Substitutions in a minibinder against an archaeal protein

The surface this binder covers spans helices, strands and loops of an archaeal kanamycin nucleotidyltransferase C-terminal domain-containing protein. It mixes aromatic and other nonpolar patches with many acidic side chains and a few basic ones. The binder has 64 residues. None of its versions was made or assayed, so all structures and outcomes here are predictions.

Target sequence: MSVHLGRFTHEQRIEIANRLCKLILEKHRERVLAVCVYGSTAKKLDRPYSDLEMFVVVRDGDEIPMKRYLYRGLVVGIEYPLESKLLKAASKLDWSWHWEADGYRNRIVLFERDSWLSRLDQAVAVAEKESNTEAVHSSAMNLTEEMTVFQNTLLTDDPLVLKSRGVSLAQAAGDLVLLLNRRFVITTSWFWKQVFECTTRPVDLQEIVEVLMGVRPSSREQLRRSADKLYSEMMEIVAASGVSLEARDLIV

Starting binder: MLFVLVKRLERKILQEGGVLEVRLRGKIRDITASSLDSMTWSKLREVFDAVFNAENVTFRRPRR

Here is the predicted structure of the unmutated complex.
């Protein structure tokens, strides 16, 4: 018998989430400070094949492993962050902020004890006041490393690796664009839309990304020129933001 | 929230050979895409932080 993915409505996901909330409270009792839905479901952006993502804030103490599984064709994910660790993570603007930030801000609350989620909102406000300099530095270093791999890949005759690395290079650029613009991903399917909406970015970014990702057929020479243009222009923007990766001397 | 980061790290592990070798608290650990699904939130955060520091990680194929 084959495993099949189901198609679900928003209302069906919410029904399952409410059932899960009751089971979570029965099992973990007084440890539970909040039970929330996040991700696309929380924003009513979920589609028939979208997963259900939940987080459960628990009092500091023994950790509870996350759960990720298939329930009647629905992918379900439940995280159990300790309260202190969640607040610390939500207060940072770092290299992964553009992926994490939506989940700290946009939720459906199924259970809350003593208005605990106001503390999460306070942590989010701390992150909003942070400089993005450190995140931009880290992301620019990641882009640089992906560029070195792409340049090496161009020296080989391996079209599968070249296509794979073009996608990785483009992704690294998109991440950096979002951090430069202090934008976070609302839902994964909007990633490129949100990147291309940013005003601080290379002029021809969409065309470059389409070449790197193989949406536009291109020669090896076109790939090399597109990658060079991307990296050069991105690093000019990074420098204009006050961030430099360069070292004057060798450092140990 | 960590599930999007888990998905991205799983993809990178598989792309780079299937095993992430990481130094955590002075010990070298082999991490596969499937092992991420059973980690605690704090452990996942620690792994993500280590991956950012290239000196603490190696991507490779499984040993025979």
């Amino acid at each position: 018998m084959s495993v099949h993915l189901g198609r679900f409505t928003h209302e069906q996901r919410i029904e399952i989430a409410n059932r899960l909330c009751k089971l979570i409270l029965e099992k973990h009792r007084e440890r539970v400070l909040a039970v929330c839905v996040y991700g696309s479901t929380a924003k009513k952006l979920d589609r028939p094949y979208s997963d259900l993502e939940m987080f459960v804030v628990v009092r500091d103490g023994d950790e509870i492993p996350m759960k990720r599984y298939l329930y009647r064709g629905l992918v379900v994910g439940i995280e159990y962050p300790l309260e202190s660790k969640l607040l610390k993570a939500a207060s940072k603007l770092d290299w992964s902020w553009h992926w994490e930030a939506d989940g700290y801000r946009n939720r459906i609350v199924l259970f809350e004890r003593d208005s605990w989620l106001s503390r999460l909102d306070q942590a989010v406000a701390v992150a909003e006041k942070e400089s993005n300099t450190e995140a931009v530095h880290s992301s620019a270093m990641n882009l640089t490393e992906e560029m070195t791999v792409f340049q090496n890949t161009l020296l080989t005759d391996d079209p599968l690796v070249l296509k794979s690395r073009g996608v990785s290079l483009a992704q690294a650029a998109g991440d950096l664009v979002l951090l430069l613009n202090r934008r976070f991903v609302i839902t994964t399917s909007w990633f490129w839309k949100q990147v291309f909406e940013c005003t601080t970015r290379p002029v021809d970014l969409q065309e470059i990304v389409e070449v790197l990702m193989g949406v536009r057929p291109s020669s090896r020479e076109q790939l090399r020129r597109s990658a060079d243009k991307l990296y050069s222009e991105m690093m000019e923007i990074v420098a204009a933001s006050g961030v430099s990766l360069e070292a004057r001397d060798l450092i140990v | 929230m960590l599930f999007v980061l888990v998905k991205r790290l799983e993809r990178k592990i598989l792309q780079e050979g299937g095993v992430l070798e990481v130094r955590l608290r002075g010990k070298i650990r082999d991490i596969t895409a499937s092992s991420l699904d059973s980690m605690t939130w704090s452990k996942l955060r620690e792994v993500f932080d280590a991956v950012f520091n290239a000196e603490n990680v190696t991507f490779r194929r499984p040993r025979r």

The binder's Met1 nestles among target Tyr38, Phe55, Leu86, Gly103 and Tyr104. Its first helix lies against target Met66 and Trp99 and makes several salt bridges, while its third helix reaches from target Glu63 to Trp95. Each round applies substitutions to the parent sequence, meaning the best binder so far, and is judged against it.

In round 1, K7A/S42P/L44F is predicted to be strongly deleterious. In the parent, binder Lys7 pairs with target Asp51 and Glu53, binder Ser42 hydrogen-bonds to target Glu63, and binder Leu44 rests on target Met66. Alanine removes a charge, and proline lacks both serine's hydroxyl and its backbone NH. These losses could matter, but the variant cannot be placed reliably, and no single substitution can be blamed.

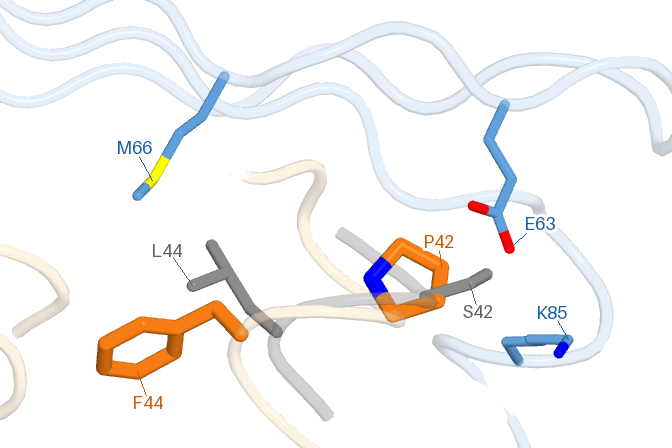
S42P/L44F is shown with target Glu63, Met66 and Lys85, with old side chains in gray, new ones in orange and target residues in blue. Throughout, dashed lines are the polar contacts of just the one model drawn; the text counts only contacts that most of the models share.

Round 2 tries M1Q, which is predicted to be deleterious. The variant has no dependable bound arrangement. Glutamine is about as long as methionine but polar, so it probably suits the largely hydrophobic pocket around target Phe55 and Leu86 less well.

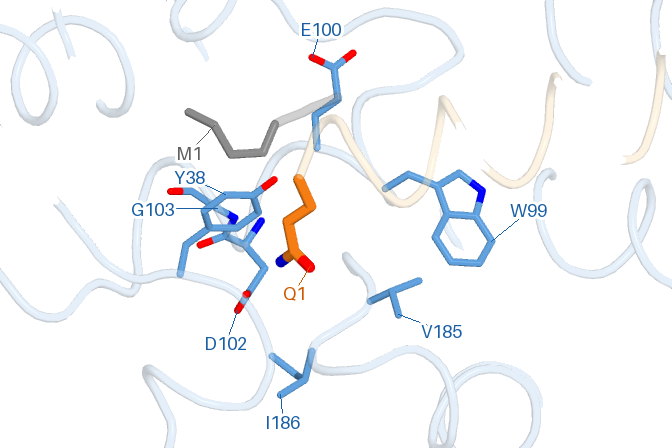
M1Q is overlaid on the parent's pose, with target Tyr38, Trp99, Glu100 and Gly103.

F52H, in round 3, is predicted to be beneficial and enters the parent sequence. Histidine keeps phenylalanine's packing against target Trp95 and Ser138, and binder Asp49 gains a hydrogen bond to that tryptophan. A smaller, more polar ring may better suit this partly polar patch.

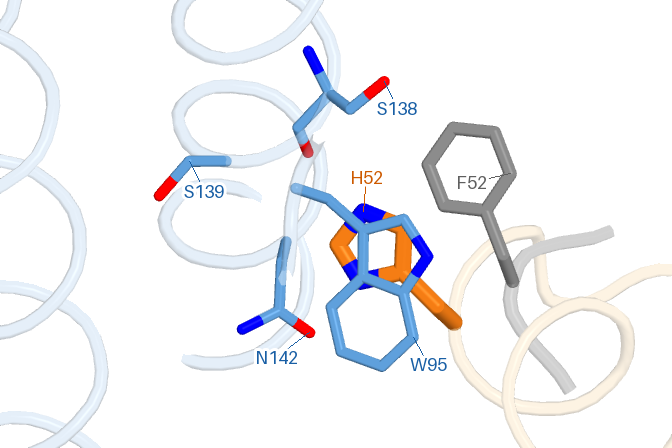
F52H is shown with target Trp95, Ser138, Ser139 and Asn142.

For round 4, L5F/R8K/E10L is predicted to be deleterious. Binder Phe5 meets the same target residues as leucine did. Binder Lys8 still lies against target Trp99 but lacks arginine's salt bridge to target Asp175, and E10L removes the bridge to target Arg68. Binder Lys7 also loses its pairing with target Glu53. The lost charge pairs are a plausible cause.

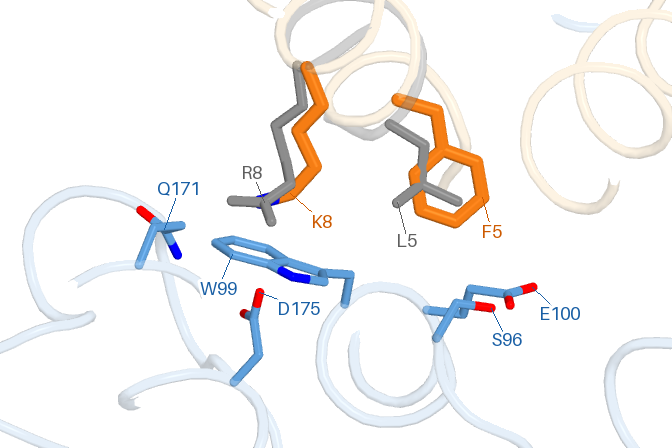
L5F/R8K appears with target Ser96, Trp99, Glu100, Gln171 and Asp175.

Round 5 brings L2I/E16N/L24E, which is predicted to be beneficial, and all three are carried forward. Binder Ile2 retains the backbone hydrogen bond to target Glu79 and adds packing against it. Binder Asn16 replaces a salt bridge to target Arg165 with a hydrogen bond, while position 24 has no lasting target contact before or after. Elsewhere, binder His52 gains a hydrogen bond to target Ser138, and binder Gln15 loses one to target Ser164. The gain cannot be assigned to any one substitution.

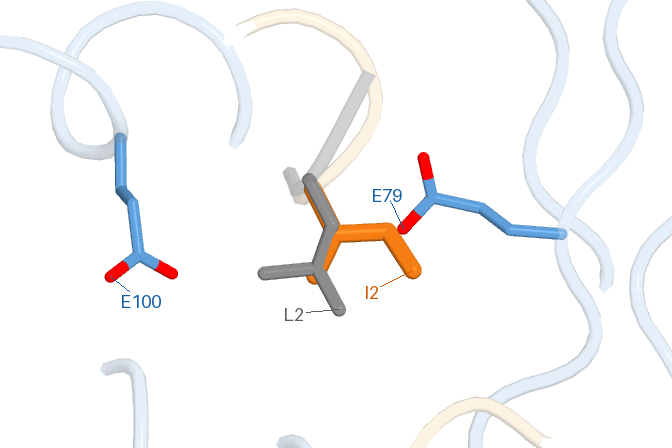
L2I is shown beside target Glu79 and Glu100.

In round 6, V4P/H52P is predicted to be deleterious. Binder Pro4 sits against target Trp99 as valine did. Binder Pro52 keeps contact with target Trp95 but gives up target Ser138 and Asn142, and binder Phe48 loses its packing on the tryptophan. Proline cannot supply histidine's side-chain hydrogen bond and may distort the third helix, making position 52 the likelier problem.

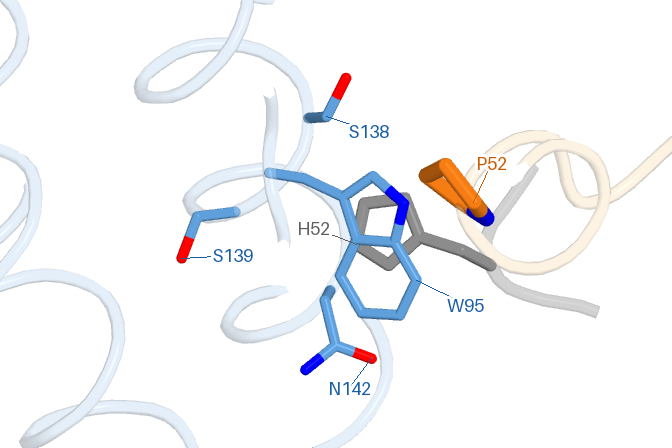
H52P is drawn with target Trp95, Ser138, Ser139 and Asn142.

The round 7 pair, F3L/H52Q, is predicted to be neutral, so the parent sequence stays. Binder Leu3 preserves most of phenylalanine's packing, losing target Ile78 but adding a backbone hydrogen bond to target Glu79. Binder Gln52 still touches target Trp95 and hydrogen-bonds to target Ser138. Each replacement appears to do much of its predecessor's job.

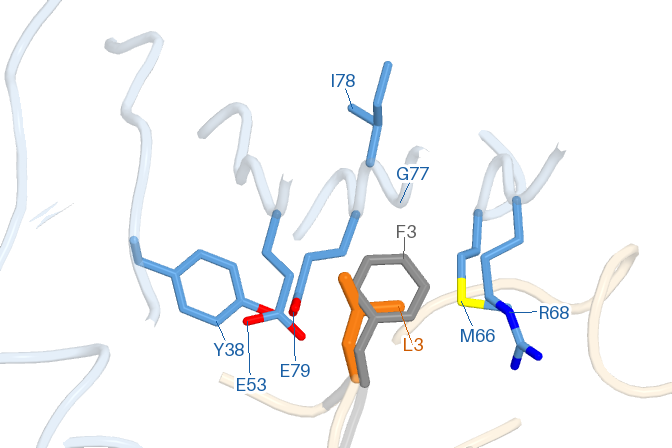
F3L is shown among target Glu53, Met66, Arg68, Gly77, Ile78 and Glu79.

Round 8 introduces L44I/F48Y/D49Q, which is predicted to be deleterious. Binder Ile44 only grazes target Met66, where leucine packed. Binder Tyr48 and Gln49 both lie against target Trp95, but the hydrogen bond from position 49 disappears. Binder Leu5 also loses contact with target Ser96 and Trp99, suggesting a looser fit across both helices.

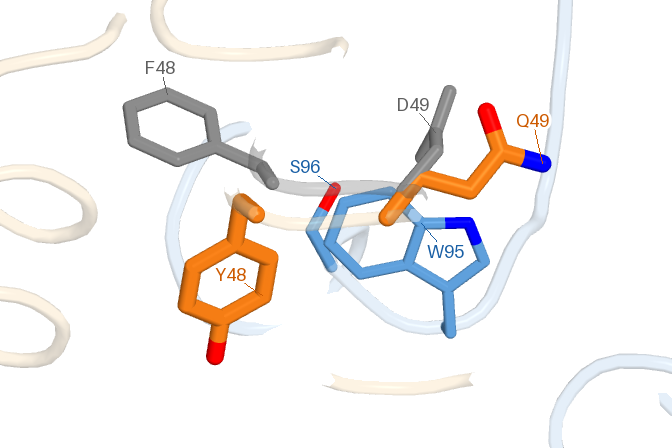
F48Y/D49Q appears beside target Trp95 and Ser96.

K12Y, alone in round 9, is predicted to be strongly deleterious. Binder Lys12 paired with target Glu146 in the starting design, but it has no persistent contact in this parent, and neither does tyrosine. Farther away, binder Met1 loses its hydrogen bond to target Tyr104, and binder His52 loses its bond to target Ser138 and its packing on target Asn142. The local contacts do not explain so large an effect.

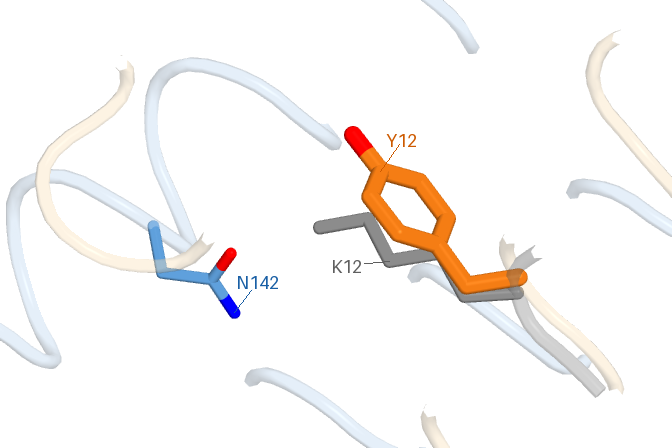
K12Y is shown with target Asn142.

In round 10, N16L/M39S is predicted to be strongly deleterious. Leucine cannot reproduce the side-chain hydrogen bond from binder Asn16 to target Arg165. Binder Met39 bonds to target Met66 backbone to backbone, which serine could in principle do too. With no trustworthy model of the variant complex, the cause remains open.

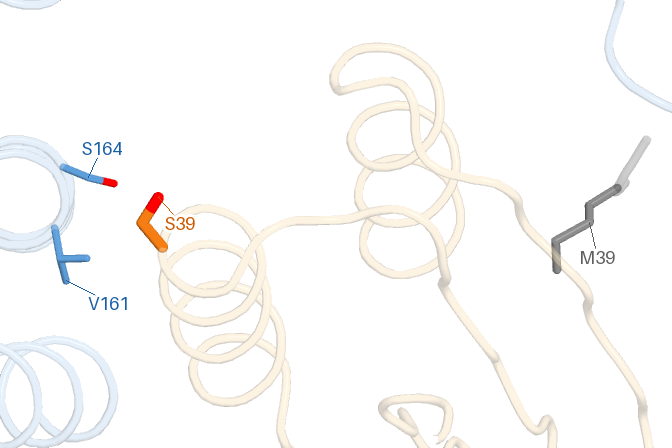
M39S is overlaid on the parent's pose, with target Val161 and Ser164 drawn.

Round 11 tries V4P/N53K, which is predicted to be beneficial and gives the new parent sequence. Binder Pro4 keeps the contact with target Trp99, while position 53 loses a faint one with target Ser138. Binder Met1 exchanges its hydrogen bond to target Tyr104 for one to the backbone of target Glu100, and takes over packing on target Glu79 from binder Ile2. Binder Arg8 adds packing on target Gln171. Proline is often tolerated in a helix's first turn, and its acceptance here further implicates H52P in round 6, without showing which substitution provides this gain.

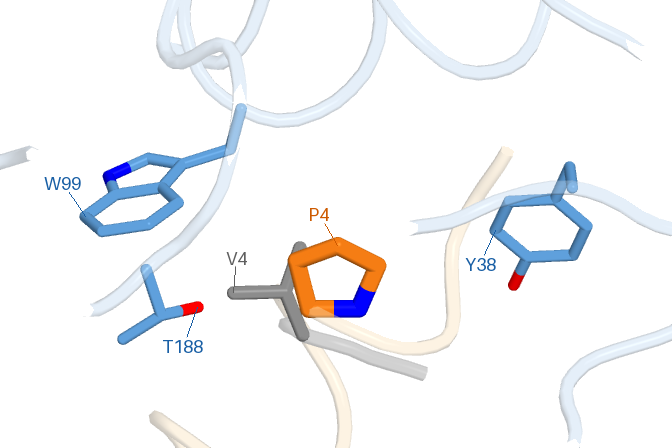
V4P is shown with target Tyr38, Trp99 and Thr188.

For round 12, I2L/K12Y/E46R is predicted to be deleterious. Binder Leu2 keeps the backbone bond to target Glu79 and adds packing on target Glu100. Binder Tyr12 loses lysine's marginal contact with target Glu146, and position 46 stays clear of the target. Round 9 makes K12Y the suspect, though the contacts reveal little.

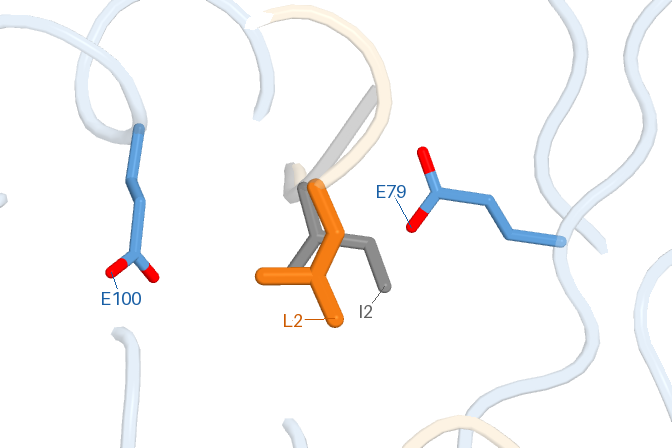
I2L is drawn beside target Glu79 and Glu100.

K7R/K27V, in round 13, is predicted to be neutral and is not kept. Binder Arg7 makes the same salt bridges to target Asp51 and Glu53 as lysine, suggesting that either positive side chain serves. Position 27 holds no stable target contact in either form.

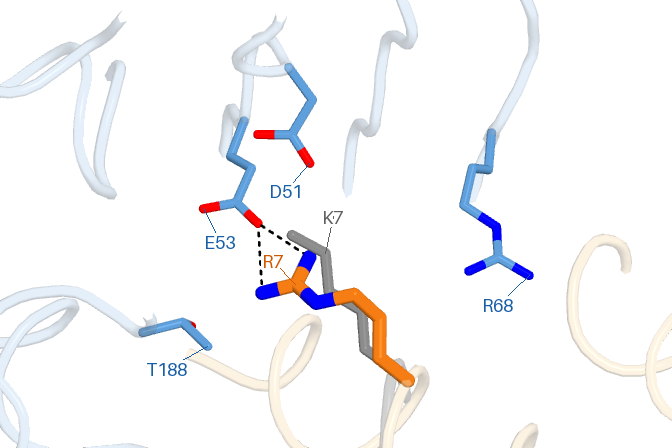
K7R appears with target Asp51, Glu53, Arg68 and Thr188.

Round 14 combines K12Y/E46R/T58E, and the set is predicted to be deleterious. Binder Tyr12 brushes target Glu146, as lysine did, and also target Arg165. Positions 46 and 58 remain off the interface. Every variant carrying K12Y has fared worse than its parent, but the contacts again supply no clear reason.

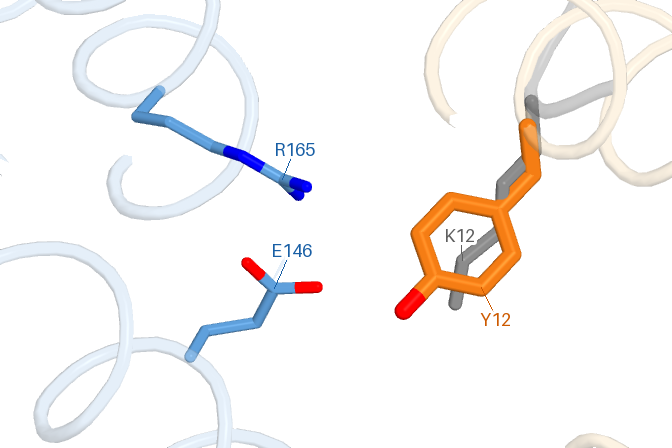
K12Y is shown with target Glu146 and Arg165.

In round 15, L36F is predicted to be deleterious. Binder Leu36 only skims target Met66, and phenylalanine adds just a glancing contact with target Arg68. Meanwhile, binder Val6, Asp37 and His52 lose packing on target Met66, Arg68 and Asn142, respectively. The larger ring may disturb its neighbours without finding a useful site of its own.

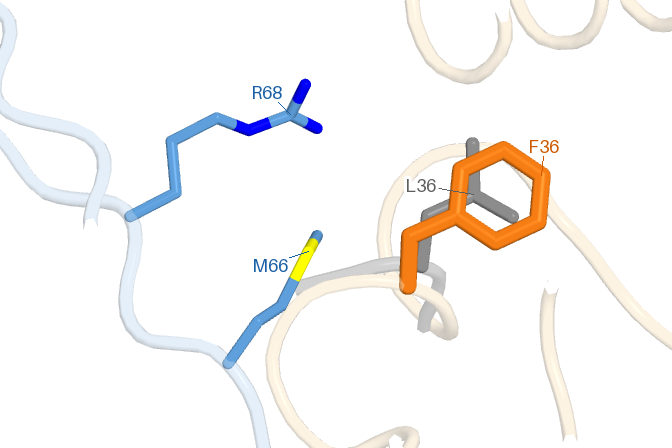
L36F is drawn with target Met66 and Arg68.

The best design overall comes from round 11. It carries L2I/V4P/E16N/L24E/F52H/N53K and is predicted to be a large improvement on the start.

Final binder: MIFPLVKRLERKILQNGGVLEVRERGKIRDITASSLDSMTWSKLREVFDAVHKAENVTFRRPRR

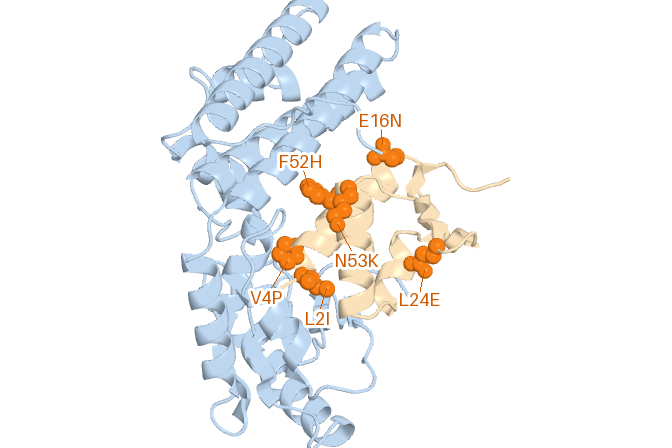
The whole final complex shows the target in pale blue and the binder in pale orange, with side chains that differ from the start as orange spheres.

Against this target, the predictions favor nonpolar anchors bordered by matched charges. Binder Met1 fills the pocket at target Phe55 and Leu86, binder Phe3, Val6 and Leu44 cover target Met66, and binder Pro4 and Leu5 cover target Trp99. Leucine also appears acceptable at position 3. The favored charges are lysine or arginine at binder position 7 for target Asp51 and Glu53, arginine at 8 for target Asp175, and glutamate at 10 for target Arg68. Around target Trp95 and Ser138, the models favor binder Phe48 and Asp49, with a polar residue at 52 that can both pack and hydrogen-bond, such as histidine or perhaps glutamine. Binder Asp37, Trp41 and Arg45 also carry contacts, but were never varied.

The predictions argue against glutamine at binder position 1, tyrosine at 12 and phenylalanine at 36, the last two showing that even positions with little target contact can be sensitive. Less certainly, because those substitutions came in groups, they argue against proline at 42 or 52 and against removing the salt bridges at 7, 8 and 10.